Side-chain swaps in a minibinder against arsenate reductase

The target was arsenate reductase from Nitrosomonadales.

Target sequence: MTKRDISLLQVYGIKNCNTVKKSLDWLSDNNHAYEFFDVKKGVLDKALLREWIQGMSISYTWLNLVNKASSSWKQLSSESKAELVTSEDAINMIIKKPTIMKRPVITRQGKIIIIGFDQTLYKEQLK

Starting binder sequence: GPLTPRQARMARDQKRRVYAIIRRAREKFPRGKAEELIRPLRRNYNGLVKARKYDTLDRGLRLHEDWVA

Predicted structure:
Amino acid sequence: MTKRDISLLQVYGIKNCNTVKKSLDWLSDNNHAYEFFDVKKGVLDKALLREWIQGMSISYTWLNLVNKASSSWKQLSSESKAELVTSEDAINMIIKKPTIMKRPVITRQGKIIIIGFDQTLYKEQLK
Amino acid sequence: GPLTPRQARMARDQKRRVYAIIRRAREKFPRGKAEELIRPLRRNYNGLVKARKYDTLDRGLRLHEDWVA
């Protein structure tokens, strides 16, 4: 495998999100190669999300993928929020409305390594 | 090596919180759905305590507590 294949990061997010911008700036400033995937452009599917959830480290659960601070979440009815109980519920909801997903999601070789942006966490996990 | 006093306090608190989350999930959700929440919680708890990653576990417990509130 080439150095690029092993180290290349995939970043899933939304172009005009401040948190995503901070993440991409940090990655560039620290010489991490990445590809960006705009989640609003049909890059997510159920198979991908299931693989993420199955392969998550013990630091994460599927709950980490749902952004309850997003406006998209806040606009959901109380009934819709209460029905979100399982990982399949989250997958279905994210596919229907990708802006509910926590961003950015950073993967390498198909496995989530970081969700969100936290400079200390990035320094610890992205050497 | 033995836990530090801070780690010991966090371990005791987090054990209590895990049991509370499990009890609340079983009260709030249908059994099958409750177990879908509990299974990853138990896995993460066991692994993170073994690794002494108490701050990471604390963040995960806050998410679960919010979810079952």

Nothing here was measured; every structure and outcome is a computed prediction.

The first step applied p.Lys33Tyr/p.Glu36Met/p.Leu48Lys to the binder's second helix. Lys33 had rested on target Val85 and Thr86 and formed a salt bridge with Asp89, Glu36 had touched target Thr86, and Leu48 had lain against target Ile58. The result was a predicted loss, so the starting design remained the current lead. The variant could not be placed reliably on the target, leaving no contacts to explain why.

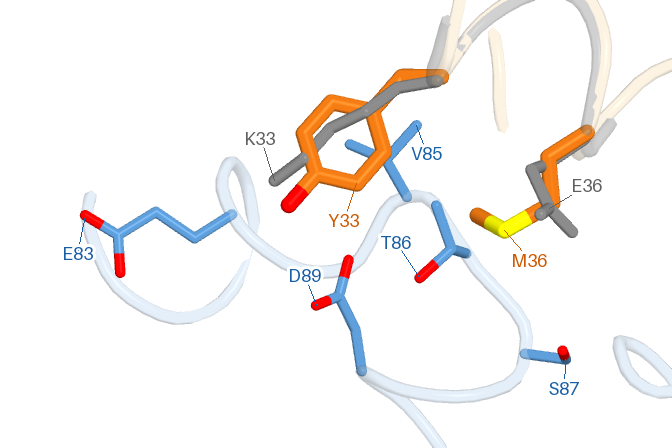
Swaps p.Lys33Tyr/p.Glu36Met laid onto the earlier pose near target Val85, Thr86 and Asp89, with old side chains gray, new ones orange and target residues blue. Dashes in these pictures mark polar contacts in a single prediction; the description keeps to bonds found in a majority of the models.

Next came p.Asn44Gln in the same helix. The asparagine had hydrogen-bonded to the backbone of target loop residues Ile58 and Tyr60 and leaned on Ile58. This swap gave a large predicted gain and was kept. Gln44 bonded to the backbone of target Ile58 and Ser59 and packed against Thr61. Glutamine carries the same amide one methylene farther out, which may have fitted the loop better in this design.

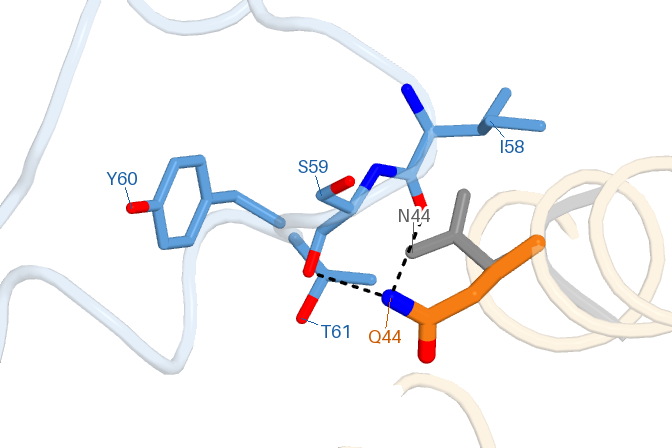
The p.Asn44Gln swap beside target Ile58, Ser59, Tyr60 and Thr61.

In p.Glu27Lys/p.Pro40Leu, the first-helix glutamate had made no lasting target contact, while the second-helix proline had touched target Thr61. A large predicted gain followed, and both swaps entered the current lead. Lys27 found no steady partner, but Leu40 spread across target Thr61, Trp62 and Leu63. Binder Leu37 shifted from target Leu63 to Val85, and binder Trp67 gained a hydrogen bond to the target Leu84 backbone. Leucine plausibly offered more nonpolar surface and a more regular helix, although neither swap was tested alone.

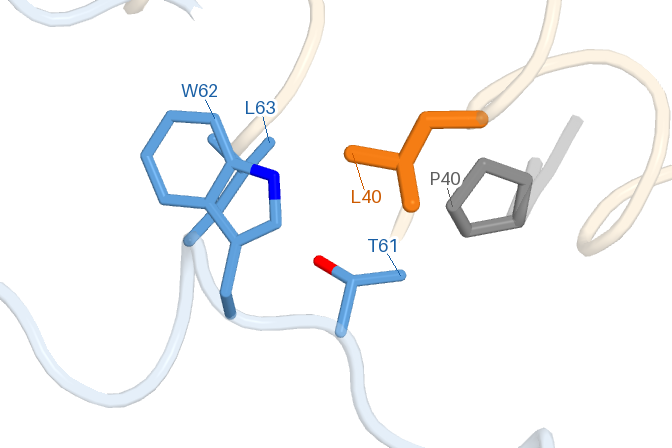
The p.Pro40Leu swap with target Thr61, Trp62 and Leu63.

The swap p.Lys33Tyr was then tried by itself, replacing a lysine that lay on target Val85 in the current lead. It produced a large predicted loss. Tyr33 touched target Leu84 and Val85, but binder Phe29 and Leu37 came off Val85, and binder Glu36 left target Thr86. The rigid ring probably displaced neighbours that a flexible lysine had accommodated.

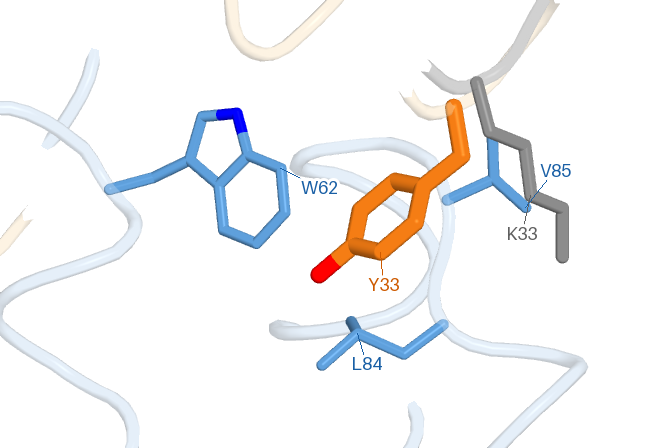
The p.Lys33Tyr swap near target Trp62, Leu84 and Val85, with the old binder laid onto the new pose.

Another step combined p.Gln44Leu/p.Leu48Phe/p.Asp66Tyr. Gln44 had bonded to the backbone of target Ile58 and Ser59, Leu48 had touched Ile58, and third-helix Asp66 had held target Lys68 through a salt bridge and a backbone hydrogen bond. The predicted loss was large. No trustworthy binding arrangement emerged. Leucine cannot replace an amide's hydrogen bonds, nor tyrosine a negative charge, but the blame could not be apportioned.

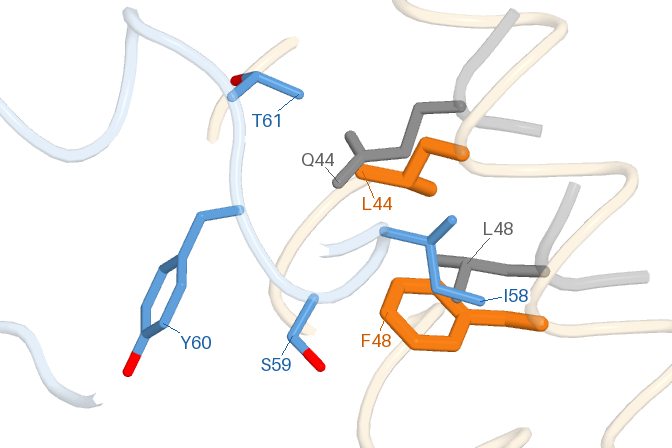
Swaps p.Gln44Leu/p.Leu48Phe by target Ile58, Ser59, Tyr60 and Thr61.

With p.Leu48Tyr/p.Thr56Asp, the swaps fell on the leucine against target Ile58 and a third-helix threonine against target Ser59. The pair brought a large predicted loss. Tyr48 hydrogen-bonded to the backbone of both target residues, but Asp56 had no stable contact, and binder Gln44 lost its hold on target Ser59 and Thr61. The tyrosine may have competed with Gln44 for the same loop.

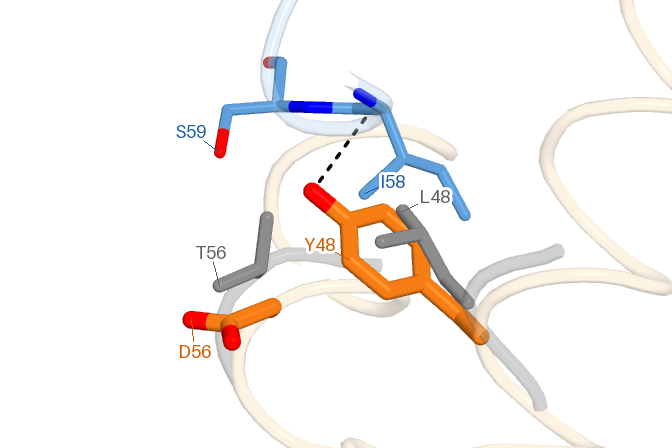
Swaps p.Leu48Tyr/p.Thr56Asp next to target Ile58 and Ser59.

The following step, p.Asp66Pro, replaced the aspartate paired with target Lys68. A large loss was predicted. Pro66 made no persistent contact, and binder Leu37 and Leu40 lost packing, despite new hydrogen bonds from binder Glu36 to target Trp62 and Ser87. Removing the charge pair and putting proline inside a helix were both likely costs.

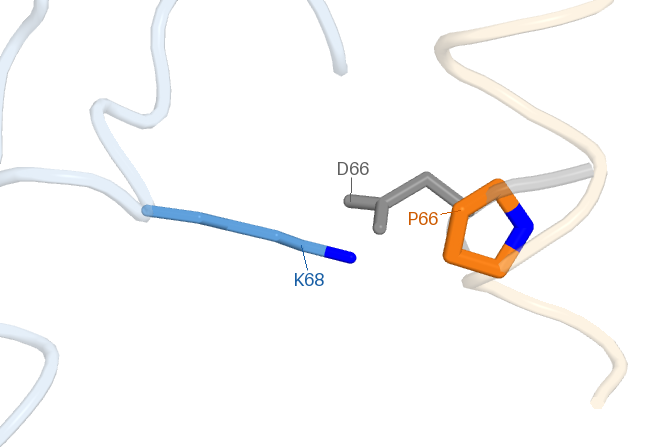
The p.Asp66Pro swap and target Lys68.

One position along, p.Trp67Arg exchanged a tryptophan that had spanned target Trp62, Leu63, Val66, Lys68 and Leu84 and bonded to the Leu84 backbone. This led to a large predicted loss. Arg67 bonded to the backbone of target Leu84 and Val85 and still touched Trp62 and Leu63, but no longer Val66 or Lys68. A slim, charged side chain apparently could not replace a broad ring on this mostly nonpolar patch.

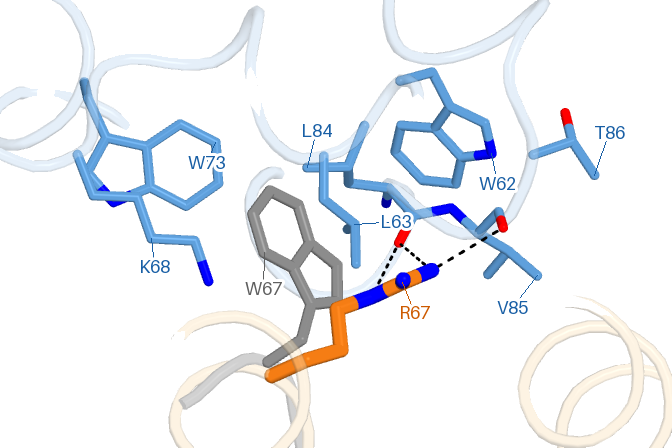
The p.Trp67Arg swap among target Trp62, Leu63, Lys68, Leu84 and Val85.

Back in the second helix, p.Leu37Thr altered a leucine resting on target Trp62 and Val85. The prediction was essentially unchanged, and the current lead kept leucine. Thr37 hydrogen-bonded to target Trp62 and the Val85 backbone, and binder Glu36 bonded to target Ser87, while binder Leu40 lost target Thr61 and Trp62. New polar contacts seemed roughly to offset lost packing.

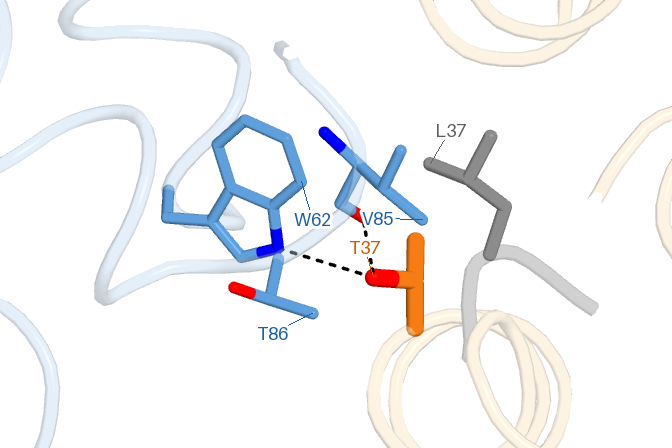
The p.Leu37Thr swap with target Trp62, Val85 and Thr86.

The swap p.Leu63Lys concerned the binder's own Leu63, a third-helix residue touching target Leu63 and Asn64. Neither a gain nor a loss was predicted, and it was not adopted. Lys63 kept only the target Leu63 contact, while binder Trp67 picked up target Trp73. Lysine's hydrocarbon stem presumably did part of leucine's job.

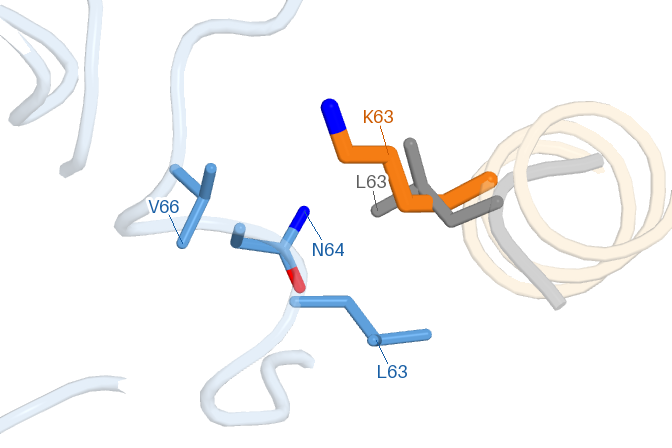
The binder's p.Leu63Lys swap facing target Leu63, Asn64 and Val66.

Then came p.Tyr19Lys/p.Ala51Leu/p.His64Phe, one swap in each helix. Tyr19 and Ala51 had lacked steady target contacts, and His64 had touched target Leu63. The step yielded a predicted gain, and all three were carried forward. Lys19 stayed unengaged, Leu51 only grazed target Ile58, and Phe64 covered target Thr61 as well as Leu63. Binder Lys33 also regained target Thr86. The more hydrophobic ring at 64 was a plausible contributor, but its effect was not isolated.

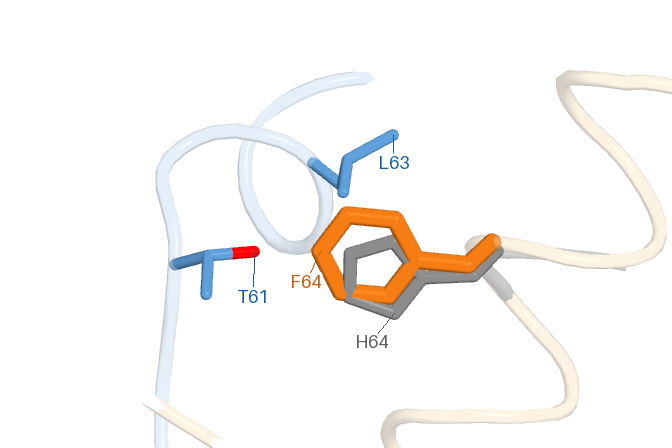
The p.His64Phe swap beside target Thr61 and Leu63.

On that design, p.Lys33Arg/p.Glu36Ile/p.Leu48Phe was tried. Lys33 had engaged target Val85, Thr86, Asp89 and the Glu83 backbone, Glu36 had touched target Thr86, and Leu48 had met target Ile58. The outcome was a large predicted loss. Arg33 bonded to the target Leu84 backbone and lacked the salt bridge, while Phe48 touched target Ile58 and Ser59. Arg33 and Ile36 both settled on target Val85 as binder Phe29 and Leu37 left it. Crowding there may have contributed, and a new salt bridge from binder Arg59 to target Glu124 did not compensate.

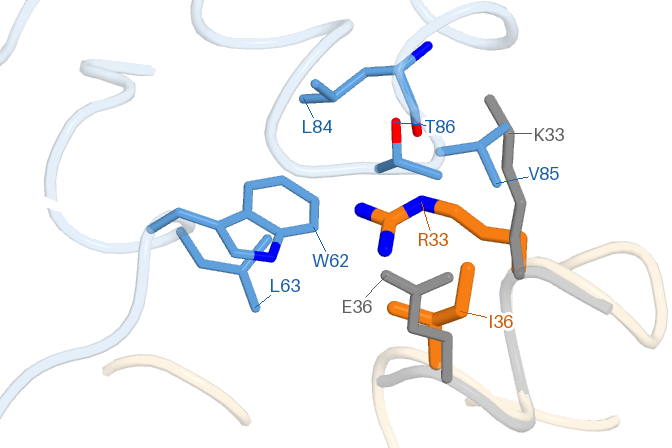
Swaps p.Lys33Arg/p.Glu36Ile near target Leu84, Val85 and Thr86, with the old binder laid onto the new pose.

The step p.Leu40His/p.Leu48Asn replaced two leucines, the first on target Thr61 and Trp62 and the second on Ile58. It came out as a predicted loss. His40 retained only target Trp62, whereas Asn48 stayed on target Ile58 and bonded to its backbone. Although further hydrogen bonds appeared nearby, these sites probably preferred nonpolar coverage.

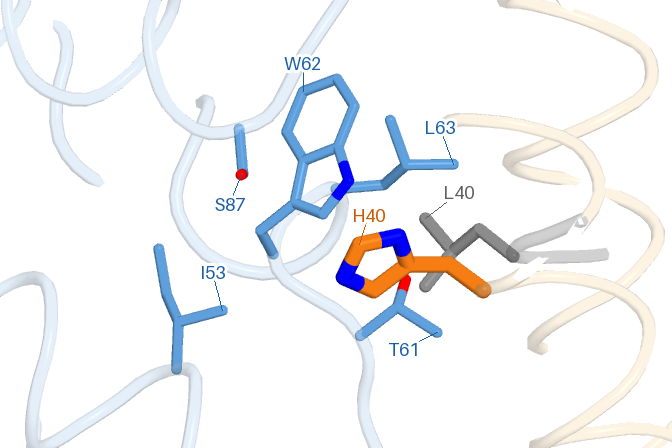
The p.Leu40His swap amid target Ile53, Thr61, Trp62 and Leu63.

Taken alone, p.Leu48Phe changed just the leucine lying against target Ile58. That was enough for a large predicted loss. Phe48 touched target Ile58 and Ser59, but far along the helix, binder Lys33 lost its links to target Glu83, Thr86 and Asp89. The bulkier ring may have tilted the helix, and could also have burdened the earlier combinations containing it.

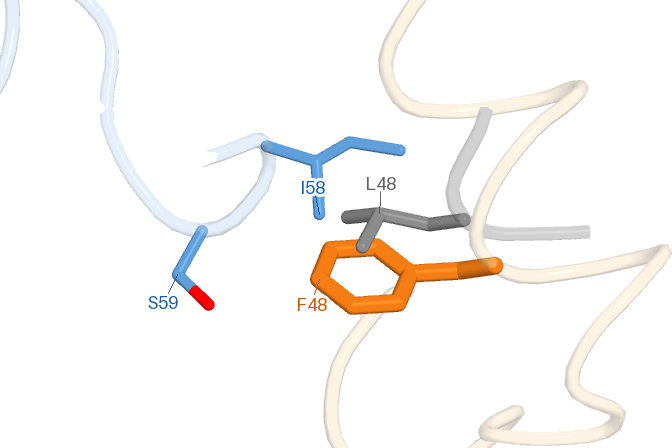
The p.Leu48Phe swap against target Ile58 and Ser59.

Binder Leu63, still touching target Leu63 and Asn64, next underwent p.Leu63Asp. The prediction showed a loss. Asp63 hydrogen-bonded to target Asn64 but gave up the packing. Since lysine had been tolerated here, the likely trouble was aspartate's short hydrocarbon portion or its negative charge, more than polarity as such.

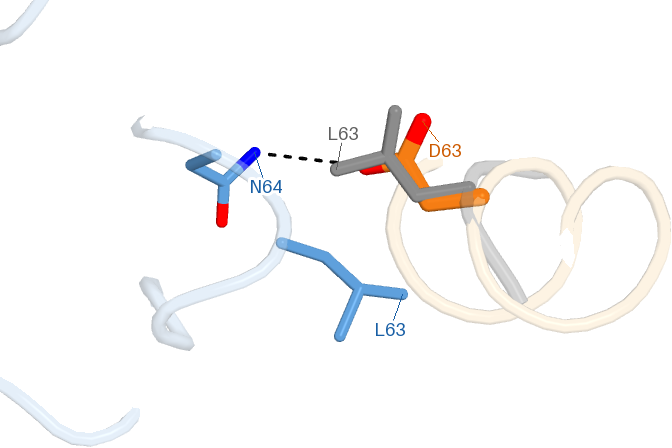
The binder's p.Leu63Asp swap with target Leu63 and Asn64.

In p.Glu36Ala/p.Leu40Ile/p.Phe64Gln, the glutamate had touched target Thr86, the leucine target Thr61 and Trp62, and the phenylalanine target Thr61 and Leu63. Together the swaps caused a large predicted loss. Ile40 kept leucine's partners, but Ala36 fell out of contact, Gln64 held only target Leu63, and binder Lys33 lost target Glu83, Thr86 and Asp89. Thinner packing at several places may have loosened the interface.

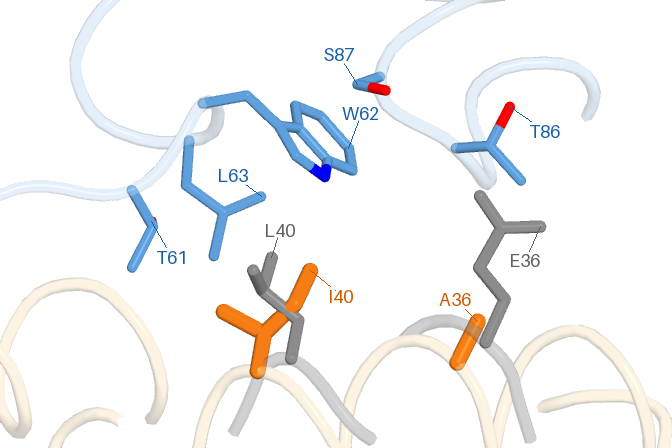
Swaps p.Glu36Ala/p.Leu40Ile near target Thr61, Trp62, Leu63 and Thr86.

The pair p.Glu36Met/p.Leu40Phe revisited the glutamate on target Thr86 and the leucine on target Thr61 and Trp62. A large predicted loss resulted. Met36 kept target Thr86, while Phe40 met target Ile53 and Trp62 without Thr61, and binder Leu37 left target Val85. The ring may have been too big for leucine's place, though methionine could have shared responsibility.

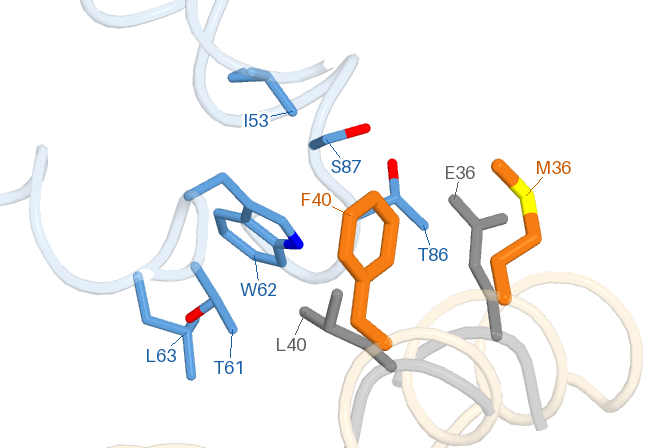
Swaps p.Glu36Met/p.Leu40Phe with target Ile53, Thr61, Trp62 and Thr86.

The step p.Leu37Phe/p.Gln44Asn changed the leucine on target Val85 and the glutamine that engaged target Ile58, Ser59 and Thr61. It was predicted to be about level with the current lead and was not kept. Phe37 stayed on target Val85, and Asn44 retained target Ile58 and Thr61 but lost the Ser59 bond. The contacts did not explain why reversing an earlier large gain cost so little; Phe37 or the swaps adopted in between may have compensated.

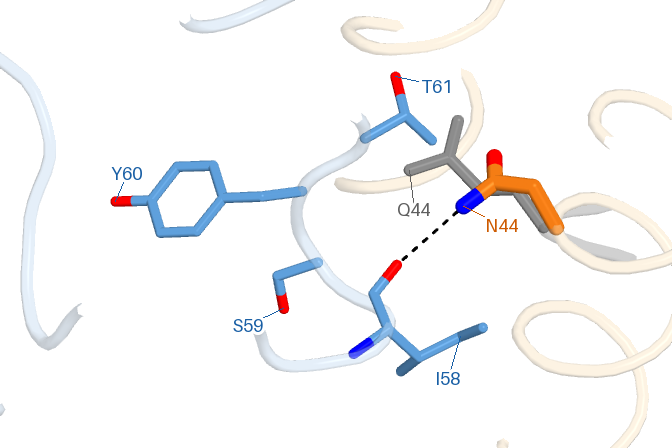
The p.Gln44Asn swap beside target Ile58, Ser59, Tyr60 and Thr61.

The best design overall carried p.Tyr19Lys/p.Glu27Lys/p.Pro40Leu/p.Asn44Gln/p.Ala51Leu/p.His64Phe. It showed a large predicted gain over the start, with a confidently modelled interface.

Final binder sequence: GPLTPRQARMARDQKRRVKAIIRRARKKFPRGKAEELIRLLRRQYNGLVKLRKYDTLDRGLRLFEDWVA

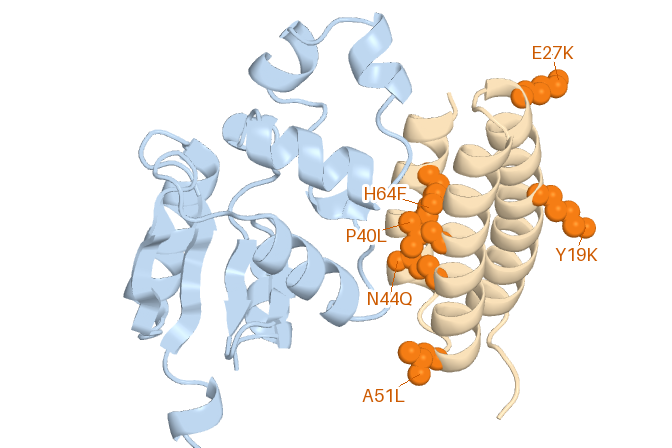
The whole final complex, with the target pale blue, the binder pale orange and side chains that differ from the start as orange spheres.

For this target, the predictions favored a nonpolar centre: binder Leu40, Phe64 and Trp67 covering target Thr61, Trp62 and Leu63, with the tryptophan also bonding to the target Leu84 backbone. At the target's Ile58 and Ser59 loop, they favored a backbone-binding amide at binder position 44, with glutamine the better supported, and leucine at 48. Around these, binder Lys33 paired with target Asp89 and binder Asp66 with target Lys68, while binder Phe29, Glu36 and Leu37 covered target Val85 and Thr86. Binder position 37 tolerated varied side chains, and 63 accepted leucine or lysine.

The predictions argued against aromatic rings at binder positions 33 and 48, aspartate at 63, proline at 66 and arginine at 67. Replacing Leu40 or Glu36 also fared poorly, though only combinations were tried. Extra hydrogen bonds did not bring a predicted gain when they came at the price of the central packing.